# Substitutions in an antibody Fv against a bacterial monooxygenase

The target is antibiotic biosynthesis monooxygenase from Acidimicrobiia bacterium.

Target sequence: MFAVITHVRLKPGRIDDVRERFRRTTPPLVAEQEDWVSVTFAANRRDDEVTIIARWKNADSYRAFAAGDAYKAAMAELSQYFGHPPTIDVNEILVELGSPSGS

Starting heavy (HC) and light (LC) chains, each numbered sequentially: VH: EVQLVQSGAEVKKPGSSVKVSCKASGYTDNLGDMHWVRQAPGQSLEWIGYIDAYDGDTDYNQKFKNRATLTVDNPTNTAYMELSSLRSEDTAFYYCVNWGGALFYWGQGTLVTVSS VL: DIQLTQSPSTLSASVGDRVTITCRASESLDQNGFTFITWFQQKPGKAPKLLMYADSILASGVPSRFSGSGSGTEFTLTISSLQPDDFATYYCQQHDIRSLSFGQGTKVEVK

The two are predicted to dock like this:
Amino acid sequence: MFAVITHVRLKPGRIDDVRERFRRTTPPLVAEQEDWVSVTFAANRRDDEVTIIARWKNADSYRAFAAGDAYKAAMAELSQYFGHPPTIDVNEILVELGSPSGS
Amino acid sequence: EVQLVQSGAEVKKPGSSVKVSCKASGYTDNLGDMHWVRQAPGQSLEWIGYIDAYDGDTDYNQKFKNRATLTVDNPTNTAYMELSSLRSEDTAFYYCVNWGGALFYWGQGTLVTVSS
Amino acid sequence: DIQLTQSPSTLSASVGDRVTITCRASESLDQNGFTFITWFQQKPGKAPKLLMYADSILASGVPSRFSGSGSGTEFTLTISSLQPDDFATYYCQQHDIRSLSFGQGTKVEVK
């Protein structure tokens, strides 16, 4: 299991524009990605910063997805809202704790 | 979609300044990101600088930082590039280039000739 | 800063030839997550015209004989069968949010 962690500092006041576009466009982009598990879009509104944490079963599947035309086109369009270049790190998840599932 | 119309050609003497305008249409908001690029006759493209129309924040190629000034007038959707202390090697076509989500829109170019 | 180097600088070709132009970036574009190669075509006395964006996506109205590929540090523009209208100078470019970098250009000229 891998966490793909994206940090981006947006242009001032653009968090809600990016949030809405991200929410609308992400489901069709990942619809056929069997190794995509989930994504969290989090914001520090004071600093206009967004952290996106995507969970993937396989890092190579993420890299193949990110090399695809659909992802590249969507990211190129979203970059109009970026105030600075984002950073993206692919991390192996070593510990993931949550509430015990009922059974 | 976005159209950029630049001011006309200029002939300038060494040591003077030039101010090129770039009026945008086809956008519903502010200009957004505006870049300026020049190309001397027969040469490659050279980036001059960038301005964010929302807050006026700028970045310049270090080569031009002390001579170029980028500004915007949001009410008229017009960007400006001023280049001071002109020399003959500043003779070039000057382009405004707008970033519009994945696409770059270019003005038609403004020839600035610097000669005695 | 990302620096772009094109090869060749000049290319002599005939109508019908397959032409390949290479653009090399000084560091991988994959690690930036949003940095992509844009290709422009420029004819003498004209502003550059958008040919291709996001590494390989054709701009509207661009003929299908143009294609792009590449990742990491190496990107290519290919013309599968050169036409008379394709004799021009081609530039690769990348956008770093607040700056532009251009390759030095590749002039495709008649043999």

All structures and binding effects here are computed, not measured.

## Step 1: HC Trp99His + LC Asn32Gly

HC Trp99 rests against the target's Ser79 and Gln80, while LC Asn32 grazes its Pro86 and Ile88. Does this pair make a weaker binder?

Result: Not weaker but stronger, by prediction, and both substitutions carry forward. HC His99 hydrogen-bonds to target Ser79, so a smaller, polar ring may suit this spot, though LC Gly32 could share the credit.

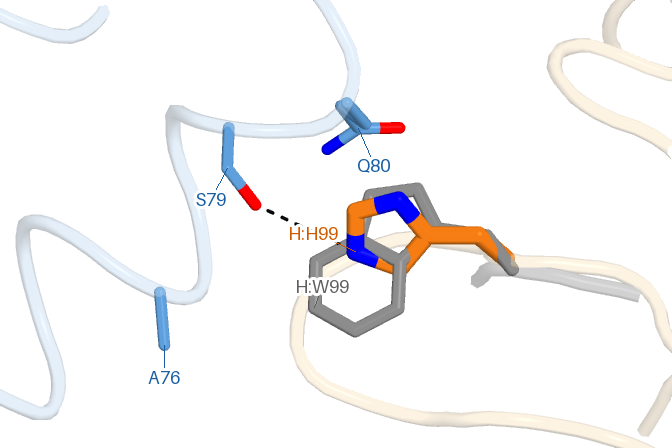
HC Trp99His near target Ser79 and Gln80, with the old side chain gray, the new one orange and target residues blue. Only one of the repeated predictions is pictured each time, with dashes for its possible hydrogen bonds; the text goes by what most predictions agree on, which may be fewer bonds.

## Step 2: LC Phe34Leu + LC Ile57Ala

LC Phe34 lies against target Met75, Ser79, Phe82 and Pro86, and LC Ile57 against Asp69 and Ala73. Does shrinking them affect binding?

Result: Yes, it weakens predicted binding. LC Leu34 reaches target Ile88 but leaves Ser79 and Phe82, and LC Ala57 has no steady partner. Lost hydrophobic contact is the likely cost.

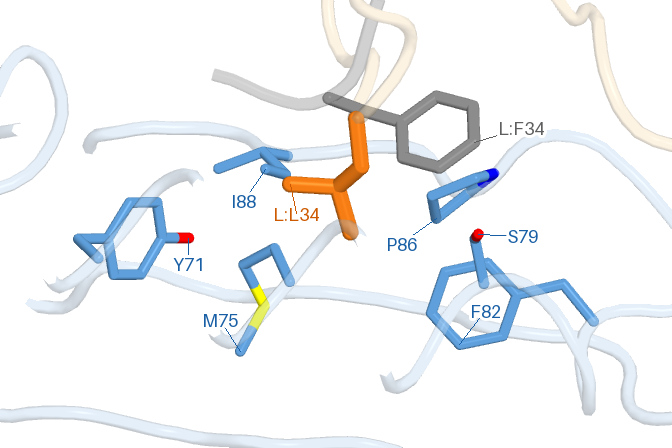
LC Phe34Leu among target Met75, Phe82, Pro86 and Ile88.

## Step 3: LC Ile97Leu + LC Arg98Ala

LC Ile97 lines the target loop from Phe82 to Pro85, and LC Arg98 brushes Gly83. If the running best acquires this pair, which way does binding move?

Result: Sharply downward, by prediction. No reliable complex emerges, so contacts cannot explain the drop.

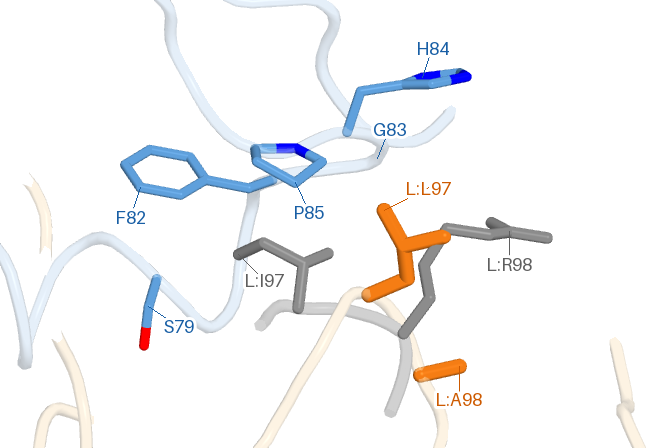
LC Ile97Leu + LC Arg98Ala beside target Phe82 through Pro85.

## Step 4: HC Gly32Glu + LC Phe34Tyr

HC Gly32 has no steady partner, while LC Phe34 meets target Met75, Ser79, Phe82 and Pro86. Do these substitutions strengthen, weaken or preserve binding?

Result: They strengthen it, by this estimate, and join the running best. HC Glu32 forms a salt bridge with target Arg14, a plausible source of the gain. LC Tyr34 keeps an aromatic ring against Met75, Pro85 and Pro86.

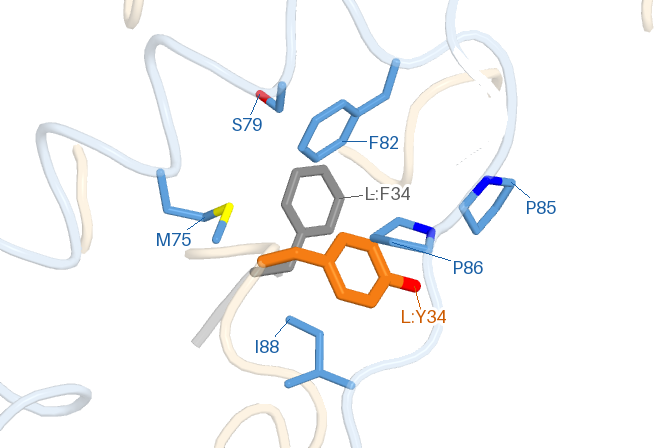
LC Phe34Tyr near target Met75, Pro85 and Pro86.

## Step 5: HC Gly100Glu + LC Tyr34Phe + LC Asp96Gly

HC Gly100 only skims target Gln80, LC Tyr34 sits on Met75 and the prolines, and LC Asp96 grazes Pro85. Is the effect on affinity positive, negative or null?

Result: Positive in the prediction, and all three are kept. HC Glu100 pairs with target Arg21, while HC Asp33 gains a salt bridge to Arg14 and a hydrogen bond to Gln80. LC Phe34 meets Phe82 and Pro86, and LC Gly96 has no steady contact. Better charge pairing may outweigh HC Glu32 now sitting near the like-charged target Asp17.

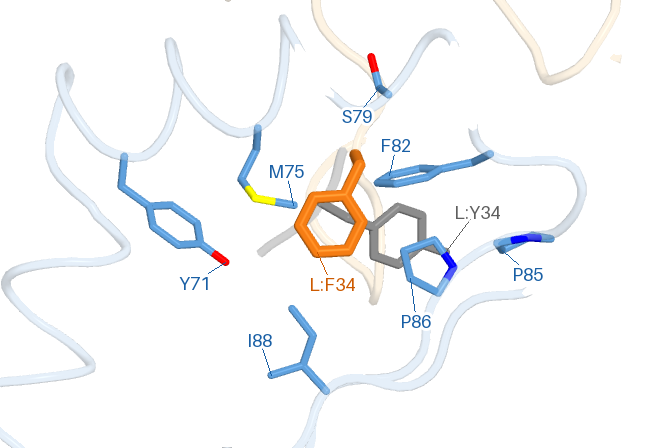
LC Tyr34Phe near target Phe82 and Pro86.

## Step 6: HC Glu32Leu + HC Gly101Tyr + LC Gly32Pro

HC Glu32 and the backbone of HC Gly101 both hydrogen-bond to target Gln80, and LC Gly32 brushes Pro86. Might this trio weaken the binder?

Result: Yes, predicted binding is far weaker. HC Tyr101 reaches target Arg21 and Glu77, but HC Leu32 has no steady partner. Gln80 loses its hydrogen bonds to HC positions 32, 33, 99 and 101, which the new contacts apparently cannot offset.

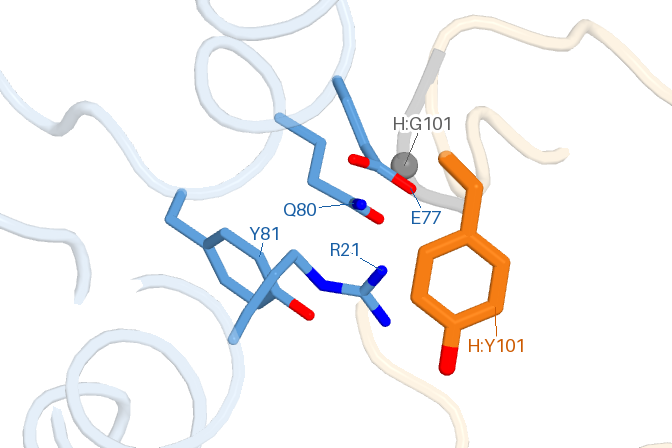
HC Gly101Tyr near target Arg21, Glu77 and Gln80.

## Step 7: HC Asp52Ile + HC Gly101Lys + LC Phe36Trp

HC Asp52 pairs with target Arg14, HC Gly101 bonds to Gln80, and LC Phe36 covers Lys72, Met75 and Ala76. Does replacing them do anything to binding?

Result: Yes, it greatly weakens predicted binding, and the model finds no convincing placement. Lost charge pairing or added bulk could be responsible.

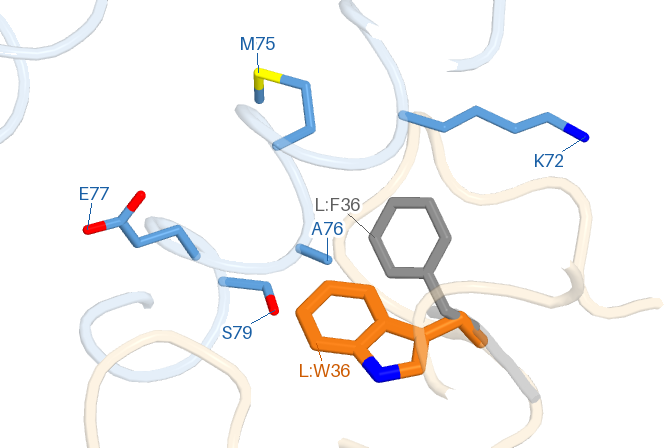
LC Phe36Trp, laid onto the earlier design's pose, near target Lys72, Met75 and Ala76.

## Step 8: HC Asp33Ser + HC Asp55Gly

HC Asp33 bridges target Lys11 and Arg14 and hydrogen-bonds to Gln80, while HC Asp55 grazes Pro12. Where would binding go with these substitutions?

Result: Downward, the model suggests. HC Ser33 only skims target Lys11, HC Gly55 has no steady contact, and HC Asp52 loses Arg14. This basic patch seems to need its acidic partners.

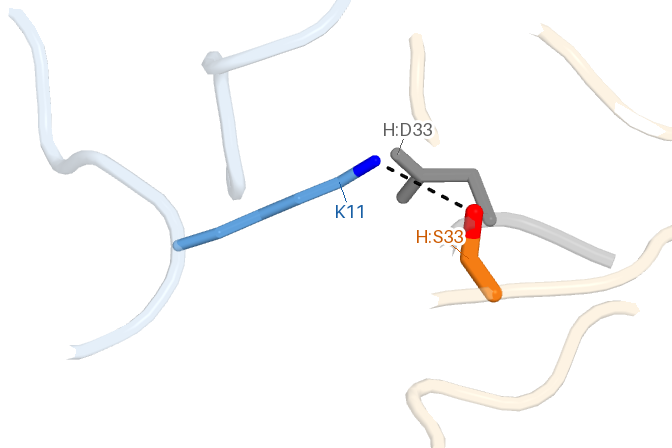
HC Asp33Ser near target Lys11, with the old binder laid onto the new pose.

## Step 9: HC Asp33Gln + HC Glu100Tyr + LC Phe34Gly

HC Asp33 and HC Glu100 engage target Lys11, Arg14 and Arg21 by charge, while LC Phe34 rests on Phe82 and Pro86. What is the best estimate for changing all three?

Result: Much weaker predicted binding. HC Gln33 bonds to the target's Gln80 backbone, while HC Tyr100 and LC Gly34 make only glancing contact. Losing salt bridges and an aromatic ring together probably accounts for it.

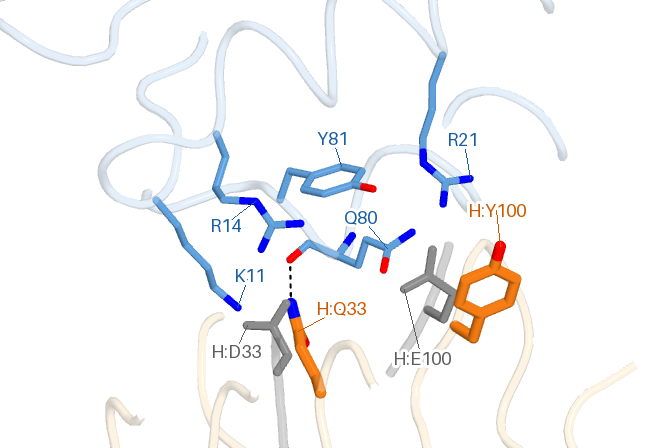
HC Asp33Gln + HC Glu100Tyr near target Lys11, Arg14, Arg21 and Gln80.

## Step 10: HC Gly101Val + LC Arg98Asn

HC Gly101 bonds through its backbone to target Gln80, and LC Arg98 brushes Lys11 and Pro12. Is this pair's effect positive, negative or null?

Result: Strongly negative, as computed. HC Val101 keeps that bond and touches target Glu77, while LC Asn98 still grazes Lys11. However, HC Asp33 and HC His99 lose their bonds to Gln80, suggesting that a side chain at 101 unsettles its neighbours.

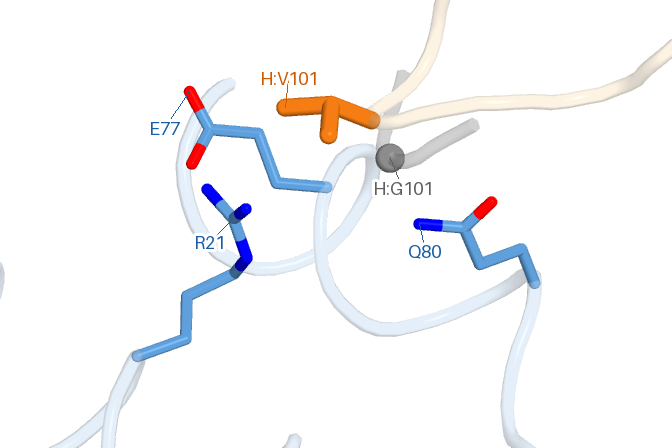
HC Gly101Val near target Glu77 and Gln80.

## Step 11: HC Gly101Glu + LC Phe34Leu

HC Gly101 sits at target Gln80, and LC Phe34 at Phe82 and Pro86. Would these substitutions leave a weaker binder?

Result: Yes, far weaker by prediction. HC Glu101 gains salt bridges to target Arg21 and Arg24 but approaches the like-charged Glu77, and LC Leu34 shifts to Met75. The same HC Asp33 and HC His99 bonds disappear, so new salt bridges seem a poor trade for them.

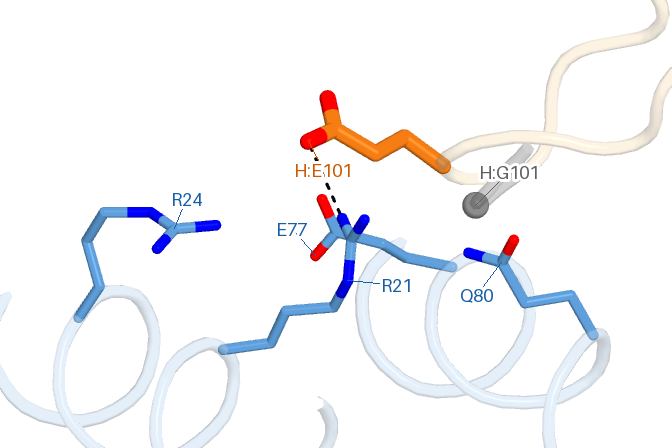
HC Gly101Glu among target Arg21, Arg24, Glu77 and Gln80.

## Step 12: HC Gly101Asp + LC Phe36Leu + LC Ser56Trp

HC Gly101 bonds to target Gln80, LC Phe36 covers Lys72, Met75 and Ala76, and LC Ser56 hydrogen-bonds to Asp69. Does this set change binding?

Result: Yes, predicted binding falls steeply. With no dependable complex to inspect, the cause stays open, although HC Gly101 has again been replaced.

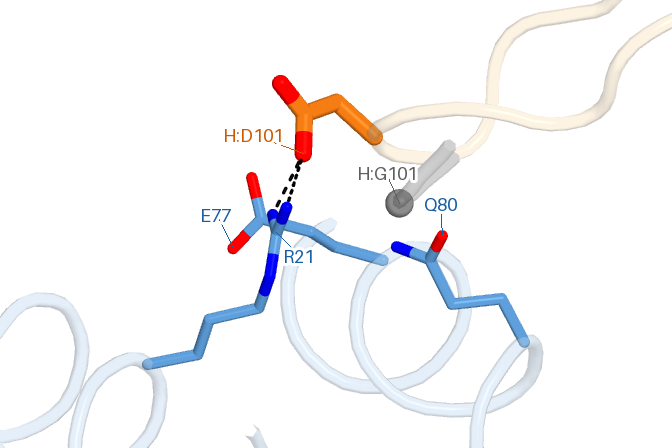
HC Gly101Asp near target Arg21, Glu77 and Gln80.

## Step 13: HC Tyr50Pro + LC Ala54Ser

HC Tyr50 lightly contacts target Lys11 and Arg14, and LC Ala54 sits against Lys72. Suppose the running best takes both substitutions: which way does binding go?

Result: Far downward in the model, with no trustworthy docking. Contacts give no explanation, but proline may distort the strand leading into HC CDR2.

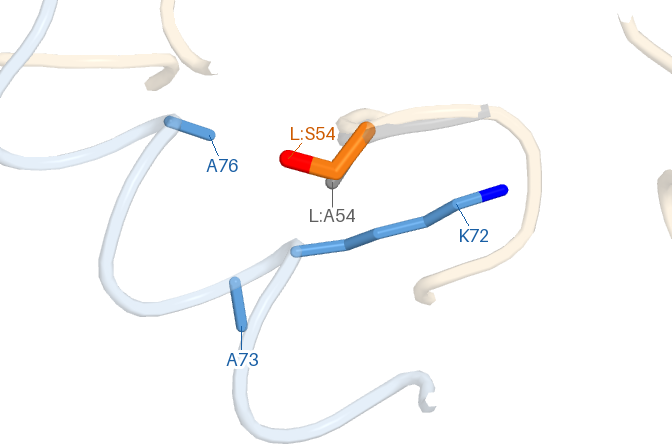
LC Ala54Ser, laid onto the earlier design's pose, near target Lys72, Ala73 and Ala76.

## Step 14: HC Asp33Gly + LC Gly32Asp + LC Phe34Ser

HC Asp33 holds target Lys11, Arg14 and Gln80, LC Gly32 skims Pro86, and LC Phe34 meets Phe82 and Pro86. Is binding likely to be strengthened, weakened or preserved?

Result: Greatly weakened, by this estimate, with no reliable binding mode. Removing a charged anchor and a hydrophobic one together may be too much.

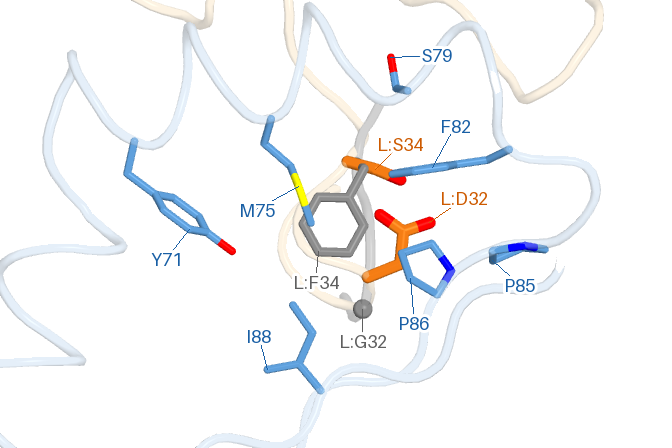
LC Phe34Ser + LC Gly32Asp near target Met75, Phe82 and Pro86.

## Step 15: LC Phe36Thr + LC Asp55Tyr

LC Phe36 spans target Lys72, Met75 and Ala76, and LC Asp55 forms a salt bridge with Lys72. Is the effect here positive, negative or null?

Result: Negative for predicted affinity. LC Thr36 only grazes target Ala76, and LC Tyr55 leans on Lys72 without matching its charge. Either loss could matter.

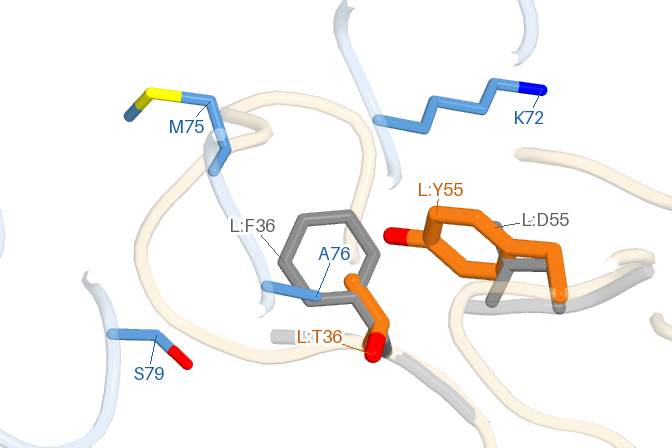
LC Phe36Thr + LC Asp55Tyr near target Lys72, Met75 and Ala76.

## Step 16: HC Asp33Glu + HC Glu100Leu

HC Asp33 engages target Lys11, Arg14 and Gln80, while HC Glu100 pairs with Arg21. Does this combination make the binder weaker?

Result: Yes, much weaker as modelled. HC Glu33 keeps only the bridge to target Lys11, and HC Leu100 gives up Arg21 and merely brushes Gln80. Acid length may matter at 33, but the lost charge at 100 could also explain the drop.

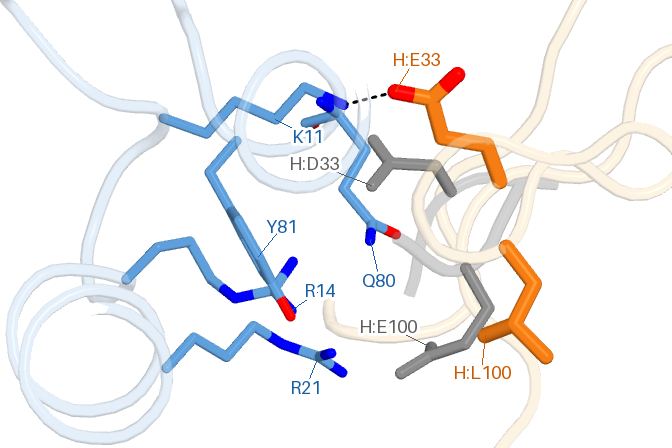
HC Asp33Glu + HC Glu100Leu near target Lys11, Arg14, Arg21 and Gln80.

## The overall best

The best design comes from step 5 and carries HC Gly32Glu + HC Trp99His + HC Gly100Glu + LC Asn32Gly + LC Asp96Gly. Its interface is confidently modelled, and its predicted binding is far better than the starting design's.

Final sequence: VH: EVQLVQSGAEVKKPGSSVKVSCKASGYTDNLEDMHWVRQAPGQSLEWIGYIDAYDGDTDYNQKFKNRATLTVDNPTNTAYMELSSLRSEDTAFYYCVNHEGALFYWGQGTLVTVSS VL: DIQLTQSPSTLSASVGDRVTITCRASESLDQGGFTFITWFQQKPGKAPKLLMYADSILASGVPSRFSGSGSGTEFTLTISSLQPDDFATYYCQQHGIRSLSFGQGTKVEVK

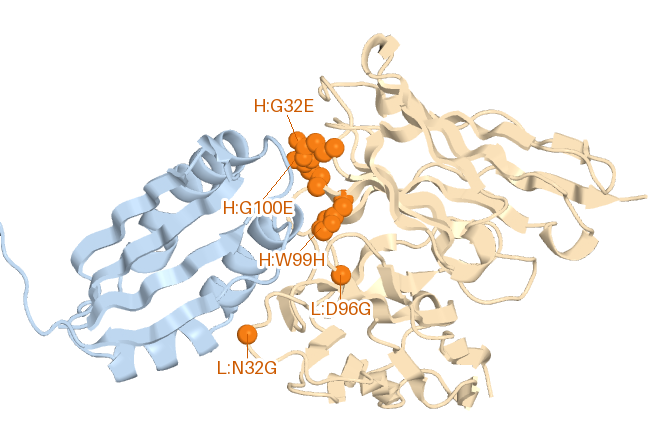
The final complex, with the target pale blue, the binder pale orange and side chains that differ from the start as orange spheres.

## What this target wants

The predictions favor acids facing the target's basic residues: HC Asp33 at Lys11 and Arg14, HC Asp52 at Arg14, HC Glu100 at Arg21, and LC Asp55 at Lys72. They also favor hydrogen bonds to target Gln80, supplied by HC Glu32, HC Asp33 and the backbones of HC His99 and HC Gly101.

Hydrophobic contact comes mainly from the light chain. The favored designs have Phe or Tyr at LC 34 near target Pro86, LC Phe36 on the helix at Lys72, Met75 and Ala76, and LC Ile97 along the Phe82 loop.

The predictions argue against neutralizing those acids, shrinking those aromatic rings or adding a side chain at HC 101, even one that makes new contacts. Because substitutions always came in groups, each single-position preference remains an inference.